# Mutating an antibody Fv against a TrmB N-terminal domain-containing protein

The target is a transcription regulator TrmB N-terminal domain-containing protein from Halobacteriales.

Target sequence: MNMAENDRERERNEGGEYVQERKPEDALAAMDPGEPYMTSEVANALDWPRRSTYTVLDHLAEDGKIRKKKPEARRVIWIRPE

Starting Fv, with heavy (HC) and light (LC) chains each numbered sequentially: VH: QVQLVESGPEMRKPGESLKISCKTSGYSFTDHPIAWVRQLPGKGLQWMGIINPSDGSTRYHPSVQGHVTMSTDSSLTTAYLQWSSLKASDTGIYYCARLLGNKKTGIGARSWGQGTLVTVSS VL: DIQLTQSPDSLAVSLGERATINCKSSQSLYDSSRGVSLLAWYQHKSGQPPKLLFFWASFRASGVSDRFSGSGSGTDFTLTIDNLQAEDVALYYCQHILGKPYNFGQGTKLEIK

Modelled complex:
């Protein structure tokens, strides 16, 4: 197991504790194919902070795993393809 | 593979009763409401109502309120539409459709039954 | 209750040309919590169930050709079919999903000229 690499890249929360890694596949699994989601809906399903959830979803969209749509300037809708 | 399979065509006379079915598969039956939509001869699609399998709650379009009854059987993952007394004006094609639950609302119906032809004539 | 009025009731368009179908709602379908309008479009061919084309006015459903597009918000909505093909001959309906009853528009019949 490659424990050294993981230890050096761990995030800390407000209390200085290491944060468990948030995996993109968990975000995908929380989304039903063809269904639209707001960032807050995915975050609530995973019990993740909204900002961290956005970052994971945005990365998934950049990789082509989900679609990112902006119906308004300040609204983002994420859609997992069928 | 969400599927909705409706019961076959029906021929009836006015005043007779009828219960048609919509057997579902490929999803959690109680997580999604079922809508009934009909097309009468020479008319467009008409939303008839919706039933929530989780608690049995219903909402009917005013034009069919009191004339039809929607129900479900969760053990059979089946929705029903029934009339106690058919009218000739009930002749048409009846579709069941799966709607999304209230957590992911406003999308409309992605999955549909194939339609049941109901013919009511003397 | 919210009423949807489509226009035209029927139209004929030459193969390869653009078809445009409008839907007007008696009240706004805008959902401020999501920033979208709760309007769906369906294609209905004889002998088949309706097929969802768009939800939230402009969000393409899976398996729908990129020749189709949906636009508009609030009360005025448009379905556009570019490069019309023979298989596009059908009835087209808008439906709102804002508040029950979830009424359909009266439908628009699309034919090849």
């Amino acid at each position: 197991m490659n424990m050294a690499e993981n230890d050096r890249e761990r995030e800390r929360n407000e209390g200085g504790e290491y944060v468990q890694e948030r995996k993109p596949e968990d975000a995908l699994a929380a989304m039903d194919p063809g269904e639209p989601y707001m960032t807050s809906e995915v975050a609530n399903a995973l019990d993740w902070p909204r900002r961290s959830t956005y970052t994971v979803l945005d990365h998934l969209a950049e990789d082509g795993k989900i679609r990112k749509k902006k119906p308004e300037a300040r609204r983002v809708i994420w859609i997992r393809p069928e | 593979q969400v599927q909705l399979v409706e019961s076959g065509p029906e021929m009836r006379k006015p005043g007779e009763s009828l219960k048609i079915s919509c057997k579902t598969s490929g999803y959690s039956f109680t997580d999604h409401p079922i809508a009934w939509v009909r097309q009468l001869p020479g008319k467009g699609l008409q939303w008839m109502g919706i039933i929530n399998p989780s608690d049995g709650s219903t909402r009917y379009h005013p034009s069919v309120q009191g004339h039809v009854t929607m129900s479900t059987d969760s053990s059979l993952t089946t929705a029903y539409l029934q009339w106690s007394s058919l009218k000739a004006s009930d002749t048409g094609i009846y579709y069941c459709a799966r709607l999304l639950g209230n957590k992911k609302t406003g999308i409309g119906a992605r999955s549909w039954g194939q339609g049941t032809l109901v013919t009511v004539s003397s | 209750d919210i009423q949807l009025t489509q226009s035209p009731d029927s139209l004929a368009v030459s193969l390869g040309e653009r078809a445009t179908i409008n839907c007007k709602s008696s009240q706004s379908l805008y959902d401020s919590s999501r920033g979208v309008s709760l309007l769906a479009w369906y294609q209905h061919k004889s002998g088949q169930p309706p097929k969802l084309l768009f939800f939230w006015a402009s969000f393409r459903a899976s398996g729908v050709s990129d020749r189709f597009s949906g636009s508009g918000s609030g009360t005025d909505f448009t379905l556009t079919i570019d490069n019309l093909q023979a298989e596009d001959v059908a009835l087209y309906y808008c439906q709102h999903i804002l508040g029950k009853p979830y009424n359909f528009g009266q439908g628009t019949k699309l034919e090849i000229k």

All structures and binding effects here are computed predictions rather than measurements.

## HC Arg110→Ser and LC Val36→Leu

Does this pair give better affinity than the starting design, our first template? No, predicted affinity is far poorer.

In CDR-H3, HC Arg110 forms a salt bridge with target Glu82 and hydrogen-bonds to the backbone of target Gly34. In CDR-L1, LC Val36 rests against target Pro71. Serine lacks arginine's charge and reach, and leucine may crowd the proline, but the variant has no reliable pose to test either idea.

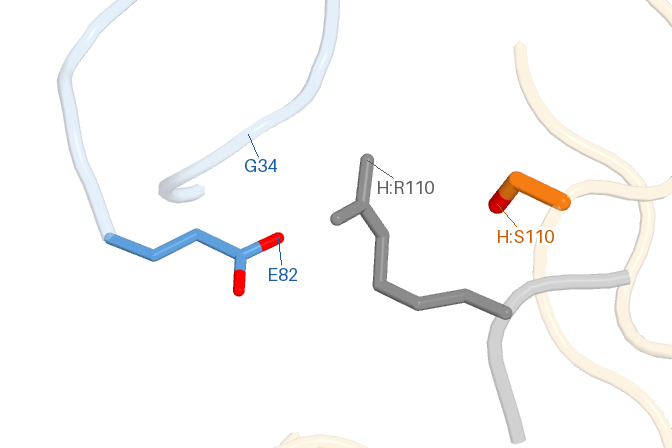
HC Arg110→Ser near target Gly34 and Glu82, with the old side chain gray, the new one orange and the target blue. Dashes in these pictures mark polar contacts in a single prediction; some don't hold up in repeat predictions, and the text doesn't count them.

## LC Phe55→Trp

What happens to binding with LC Phe55→Trp? It is predicted to go up.

This framework residue lies against target Pro36. Tryptophan keeps that contact and also reaches target Ile79, so its larger ring probably covers more hydrophobic surface. Elsewhere, the HC Asn102 backbone gains a hydrogen bond to target Glu35, while LC Ser62 leaves target Glu82. This variant becomes the template.

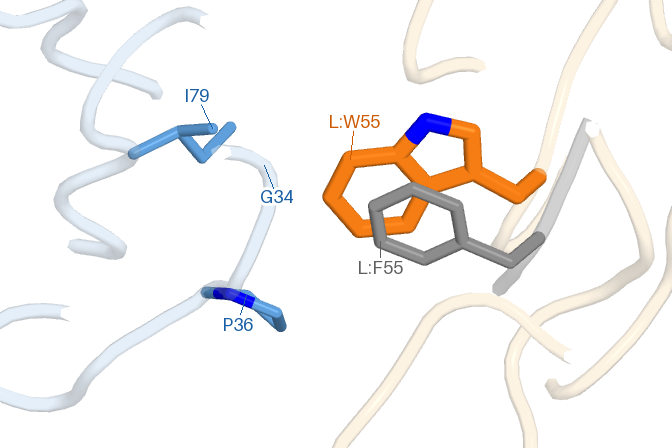
LC Phe55→Trp beside target Gly34, Pro36 and Ile79.

## HC Arg110→Gly and LC Trp55→Phe

What is the binding consequence of these two mutations? Predicted binding is reduced, so the template stays.

Glycine at HC 110 gives up the salt bridge to target Glu82, and phenylalanine at LC 55 keeps target Pro36 but loses Ile79. LC Arg34 also loses its hold on target Met38 and Glu41, though a few contacts form elsewhere. Undoing the previous gain could explain the drop, leaving the arginine's share uncertain.

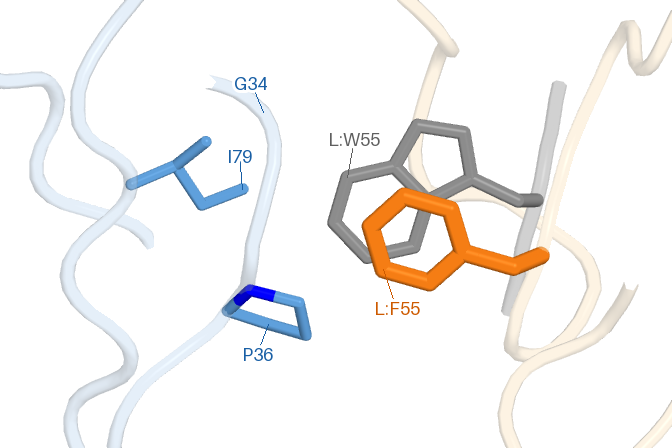
LC Trp55→Phe beside target Gly34, Pro36 and Ile79.

## LC Ser33→Lys

Is LC Ser33→Lys expected to enhance or reduce affinity? It is expected to do neither, and the template is unchanged.

This CDR-L1 position hydrogen-bonds to target Arg75 through its own backbone, which lysine preserves. The longer side chain also leans on target Met38, but that extra contact apparently adds little here.

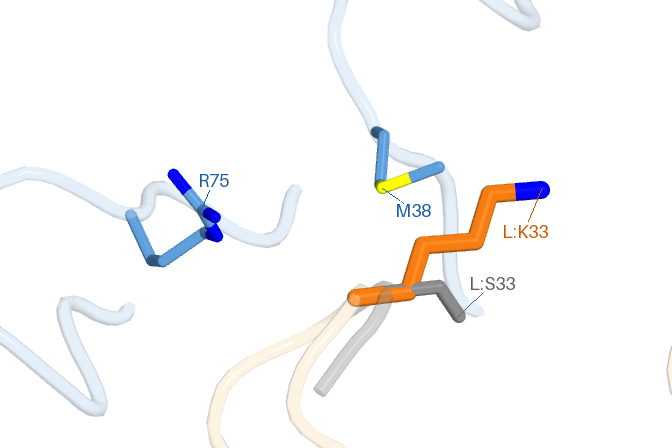
LC Ser33→Lys near target Met38 and Arg75.

## HC Gly101→Phe and LC Phe59→Tyr

Do these mutations improve on the template's affinity? No, computed affinity is much poorer, and both are dropped.

The backbone of HC Gly101, in CDR-H3, hydrogen-bonds to target Glu35. LC Phe59, in CDR-L2, nestles against target Lys69, Ile77 and Ile79. A bulky ring could disturb the first site, and a hydroxyl could be costly to bury at the second. With no dependable pose, both remain guesses.

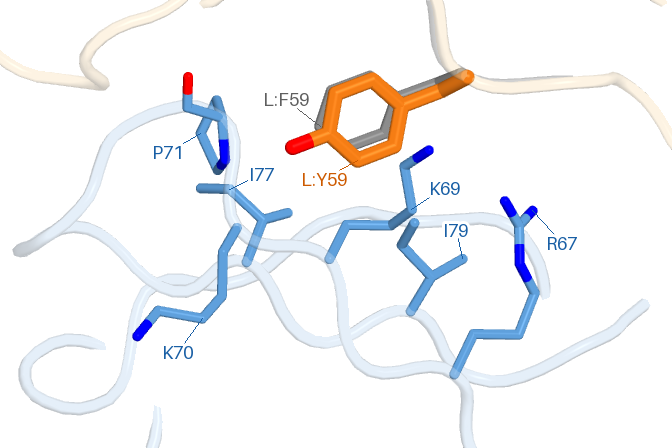
LC Phe59→Tyr, laid onto the earlier design's pose, near target Lys69, Ile77 and Ile79.

## HC His32→Phe, LC Ser33→Glu and LC Trp56→Met

How does binding respond to these three mutations? It likely falls sharply, and the template stands.

HC His32, in CDR-H1, only grazes target Glu35, and LC Ser33 bonds to target Arg75 through its backbone. LC Trp56, in CDR-L2, covers target Pro36 and Ile77. Trading that broad ring for flexible methionine is a plausible cause, but the variant cannot be placed convincingly and no mutation is isolated.

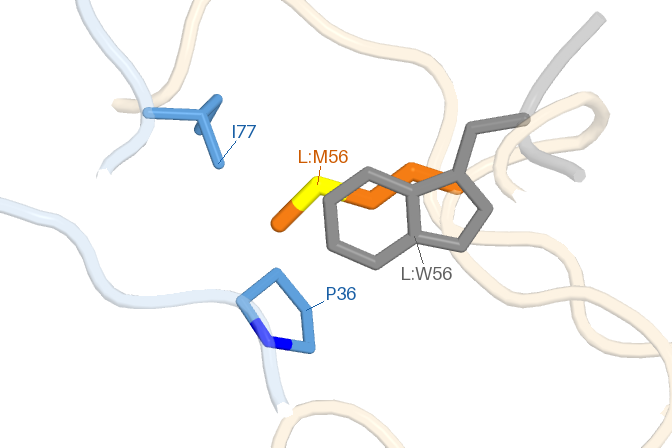
LC Trp56→Met beside target Pro36 and Ile77.

## HC Ile107→Phe, LC Arg34→Val and LC Trp56→Met

What does this combination mean for binding? Modelled binding is greatly reduced, so none of it is kept.

HC Ile107, in CDR-H3, and LC Trp56 both press on target Pro36. LC Arg34, in CDR-L1, lies along target Met38 and pairs with Glu41, which short, uncharged valine could hardly do. No trustworthy pose emerges. Methionine at LC 56 appears in this loss and the last, though never alone.

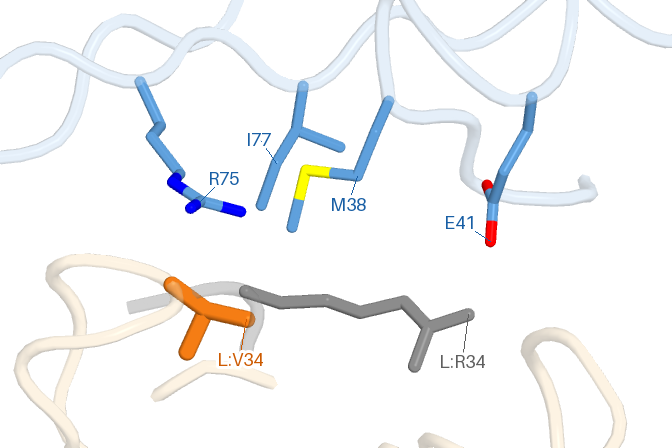
LC Arg34→Val near target Met38, Glu41, Arg75 and Ile77.

## HC Gly101→Ser, HC Asn102→Lys and LC Arg34→Trp

Should this trio enhance or reduce affinity? It is expected to enhance it, and it becomes the template.

LC Trp34 surrenders the salt bridge to target Glu41, but spreads over target Pro36, Tyr37, Met38 and Ile77 and adds a backbone hydrogen bond to Arg75. HC Lys103 takes over the pairing with target Glu41.

In CDR-H3, HC Ser101 hydrogen-bonds to target Glu35, as the glycine backbone did, while HC Lys102 loses asparagine's backbone bond and merely brushes that glutamate. The broader packing is an attractive explanation, though the three mutations share the credit.

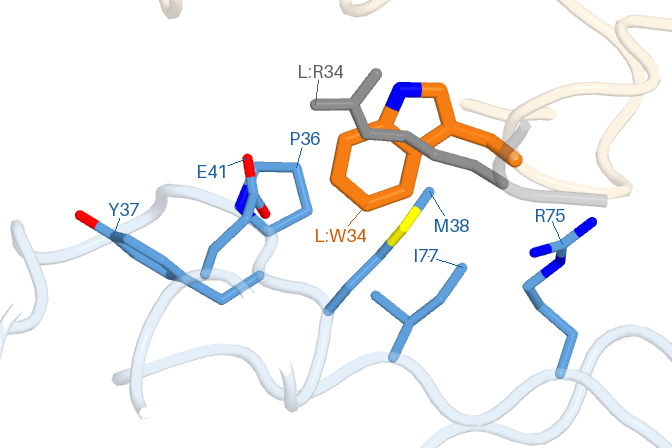
LC Arg34→Trp among target Pro36, Tyr37, Met38, Glu41, Arg75 and Ile77.

## HC Ile107→Phe and LC Trp34→Phe

Does this pair bind more tightly than the template? No, predicted affinity is far poorer, and the template remains.

Phenylalanine offers less surface than LC Trp34 for the patch around target Tyr37 and Met38. At HC 107, it may be too bulky beside target Pro36. The pose is too uncertain to separate these effects, although HC Phe107 also featured in an earlier large loss.

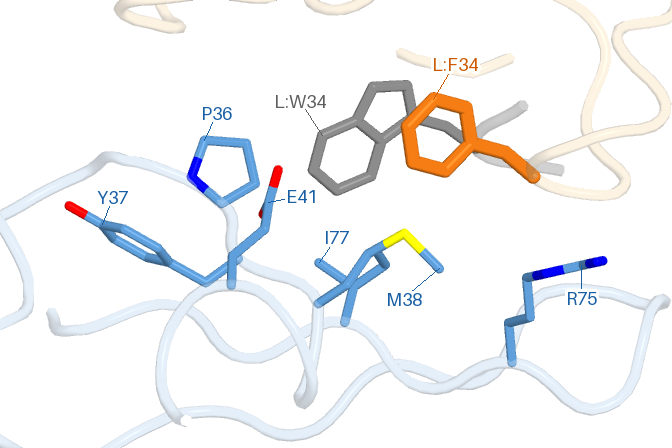
LC Trp34→Phe among target Pro36, Tyr37, Met38 and Ile77.

## HC Ser101→His and LC Ser33→Gly

What happens to binding in this double variant? It likely goes down, so both serines stay.

Histidine loses the hydrogen bond from HC 101 to target Glu35 and only skims that residue and target Asp32. HC Lys104 replaces HC Lys103 as the partner of target Glu41. LC Gly33 retains the backbone bond to target Arg75. The missing hydrogen bond may matter, but glycine could also loosen CDR-L1.

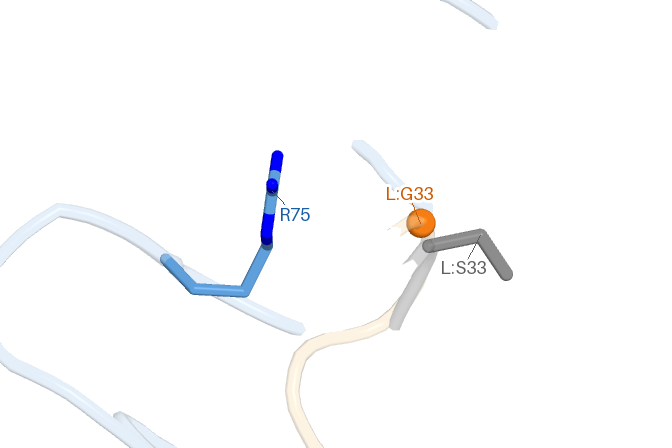
LC Ser33→Gly beside target Arg75.

## LC Ser32→Ala and LC Ser62→Thr

What consequence do these mutations have for binding? Computed binding is essentially unaltered, and neither is carried forward.

In CDR-L1, LC Ala32 makes the same backbone hydrogen bond to target Arg75 as serine, suggesting that the hydroxyl is dispensable. In CDR-L2, LC Thr62 touches target Glu82 just as serine does.

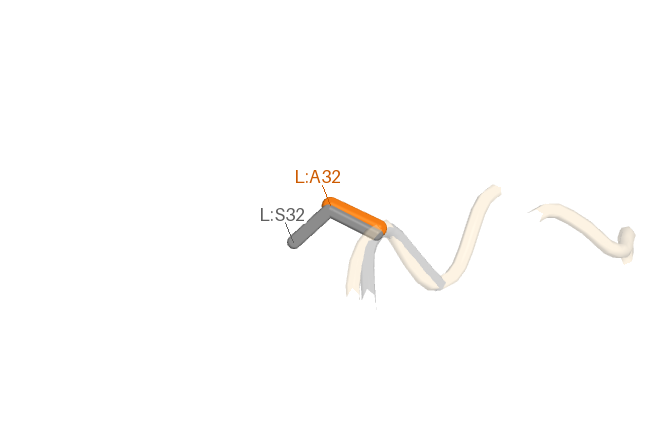
LC Ser32→Ala, with no target residue close enough to be drawn.

## HC Ser101→Arg

Is HC Ser101→Arg expected to raise or lower affinity? Neither is expected, so the template keeps serine.

Arginine exchanges the hydrogen bond to target Glu35 for a salt bridge with target Asp32. HC Arg110 gains a hydrogen bond to the target Gly34 backbone, while HC Lys103 loses its bridge to target Glu41. These changes appear to cancel. Position 101 can evidently hold a long side chain, so size alone is unlikely to explain the histidine and phenylalanine results.

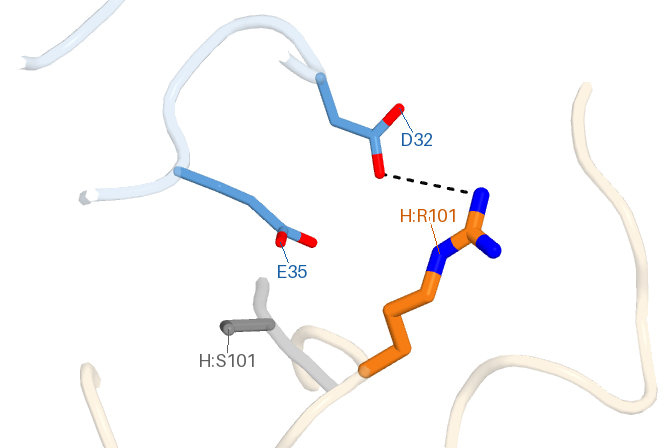
HC Ser101→Arg near target Asp32 and Glu35, with the old binder laid onto the new pose.

## LC Trp34→Arg and LC Trp55→Phe

Does this pair give better affinity than the template? No, modelled affinity is far poorer, and both tryptophans stay.

LC Arg34 regains target Glu41 and still touches Met38, but lets go of Pro36, Tyr37, Ile77 and Arg75. HC Lys103 loses its own bridge to target Glu41, and LC Phe55 no longer reaches target Ile79. A salt bridge seems a poor substitute for so much aromatic packing, though the loss cannot be divided between the positions.

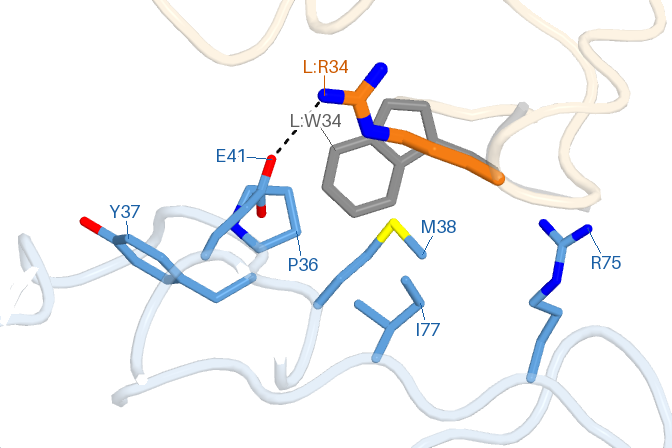
LC Trp34→Arg among target Pro36, Tyr37, Met38, Glu41, Arg75 and Ile77.

## HC Leu100→Asp and LC Ser33→Lys

Which way does binding move with these mutations? It is predicted to go up, making this the new template.

HC Leu100, in CDR-H3, only grazes target Gly34, Glu35 and Glu82, and aspartate makes no lasting target contact. HC Arg110 now packs against target Gly34 and hydrogen-bonds to its backbone. LC Lys33 again adds target Met38 while keeping the bond to Arg75.

Lysine alone was neutral on an earlier template, so aspartate may help indirectly, perhaps by positioning the loop. The contacts do not settle this.

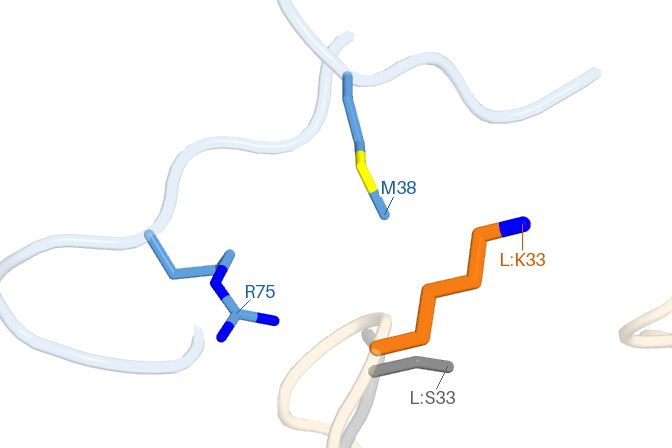
LC Ser33→Lys near target Met38 and Arg75.

## LC Gly35→Phe

What does LC Gly35→Phe do to binding? Predicted binding is reduced, and glycine is retained.

This CDR-L1 glycine has only glancing contact with target Pro71, Glu72 and Arg75. Phenylalanine settles against target Glu72 and Arg75, but LC Ser32 and LC Trp34 lose their backbone bonds to Arg75, and HC Lys103 leaves target Tyr37. The ring probably distorts a loop shape that glycine permits.

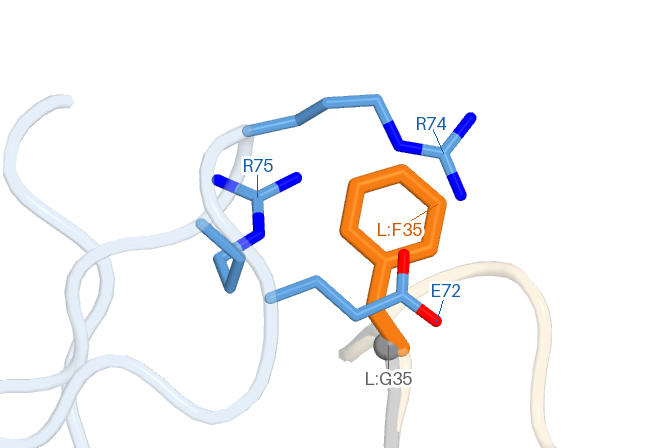
LC Gly35→Phe near target Glu72, Arg74 and Arg75.

## What this target wants from a binder

The best design carries HC Leu100→Asp, HC Gly101→Ser, HC Asn102→Lys, LC Ser33→Lys, LC Arg34→Trp and LC Phe55→Trp. It is predicted to bind far better than the starting design.

Final sequence: VH: QVQLVESGPEMRKPGESLKISCKTSGYSFTDHPIAWVRQLPGKGLQWMGIINPSDGSTRYHPSVQGHVTMSTDSSLTTAYLQWSSLKASDTGIYYCARLDSKKKTGIGARSWGQGTLVTVSS VL: DIQLTQSPDSLAVSLGERATINCKSSQSLYDSKWGVSLLAWYQHKSGQPPKLLFWWASFRASGVSDRFSGSGSGTDFTLTIDNLQAEDVALYYCQHILGKPYNFGQGTKLEIK

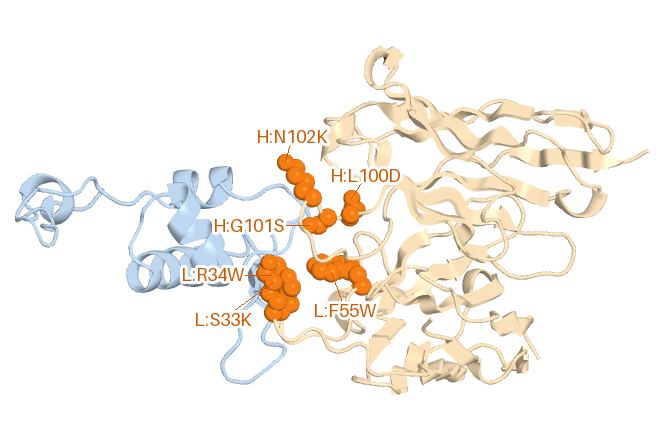
The whole final complex, with the target pale blue, the binder pale orange and side chains that differ from the start as orange spheres.

The predictions favor broad aromatic side chains over target Pro36, Tyr37, Met38, Ile77 and Ile79. LC Trp34, Trp55, Trp56 and Phe59 cover this surface, with the gain from Trp55 shown in isolation.

They also favor polar and basic CDR-H3 residues facing the target's acids. HC Ser101 hydrogen-bonds to target Glu35, while HC Lys102, Lys103 and Arg110 pair with target Asp32, Glu41 and Glu82, respectively. HC 100 needs no direct contact.

In CDR-L1, the predictions favor preserving the backbone bonds from LC 32, 33 and 34 to target Arg75. LC 32 and 33 allow some variation, while LC 35 does better as glycine than as phenylalanine.

Changes to be wary of include shrinking the tryptophans, removing HC Arg110, adding a hydroxyl at LC 59, and placing rings at HC 101 or 107. Most of these warnings come from combined mutations, so each individual cost remains uncertain.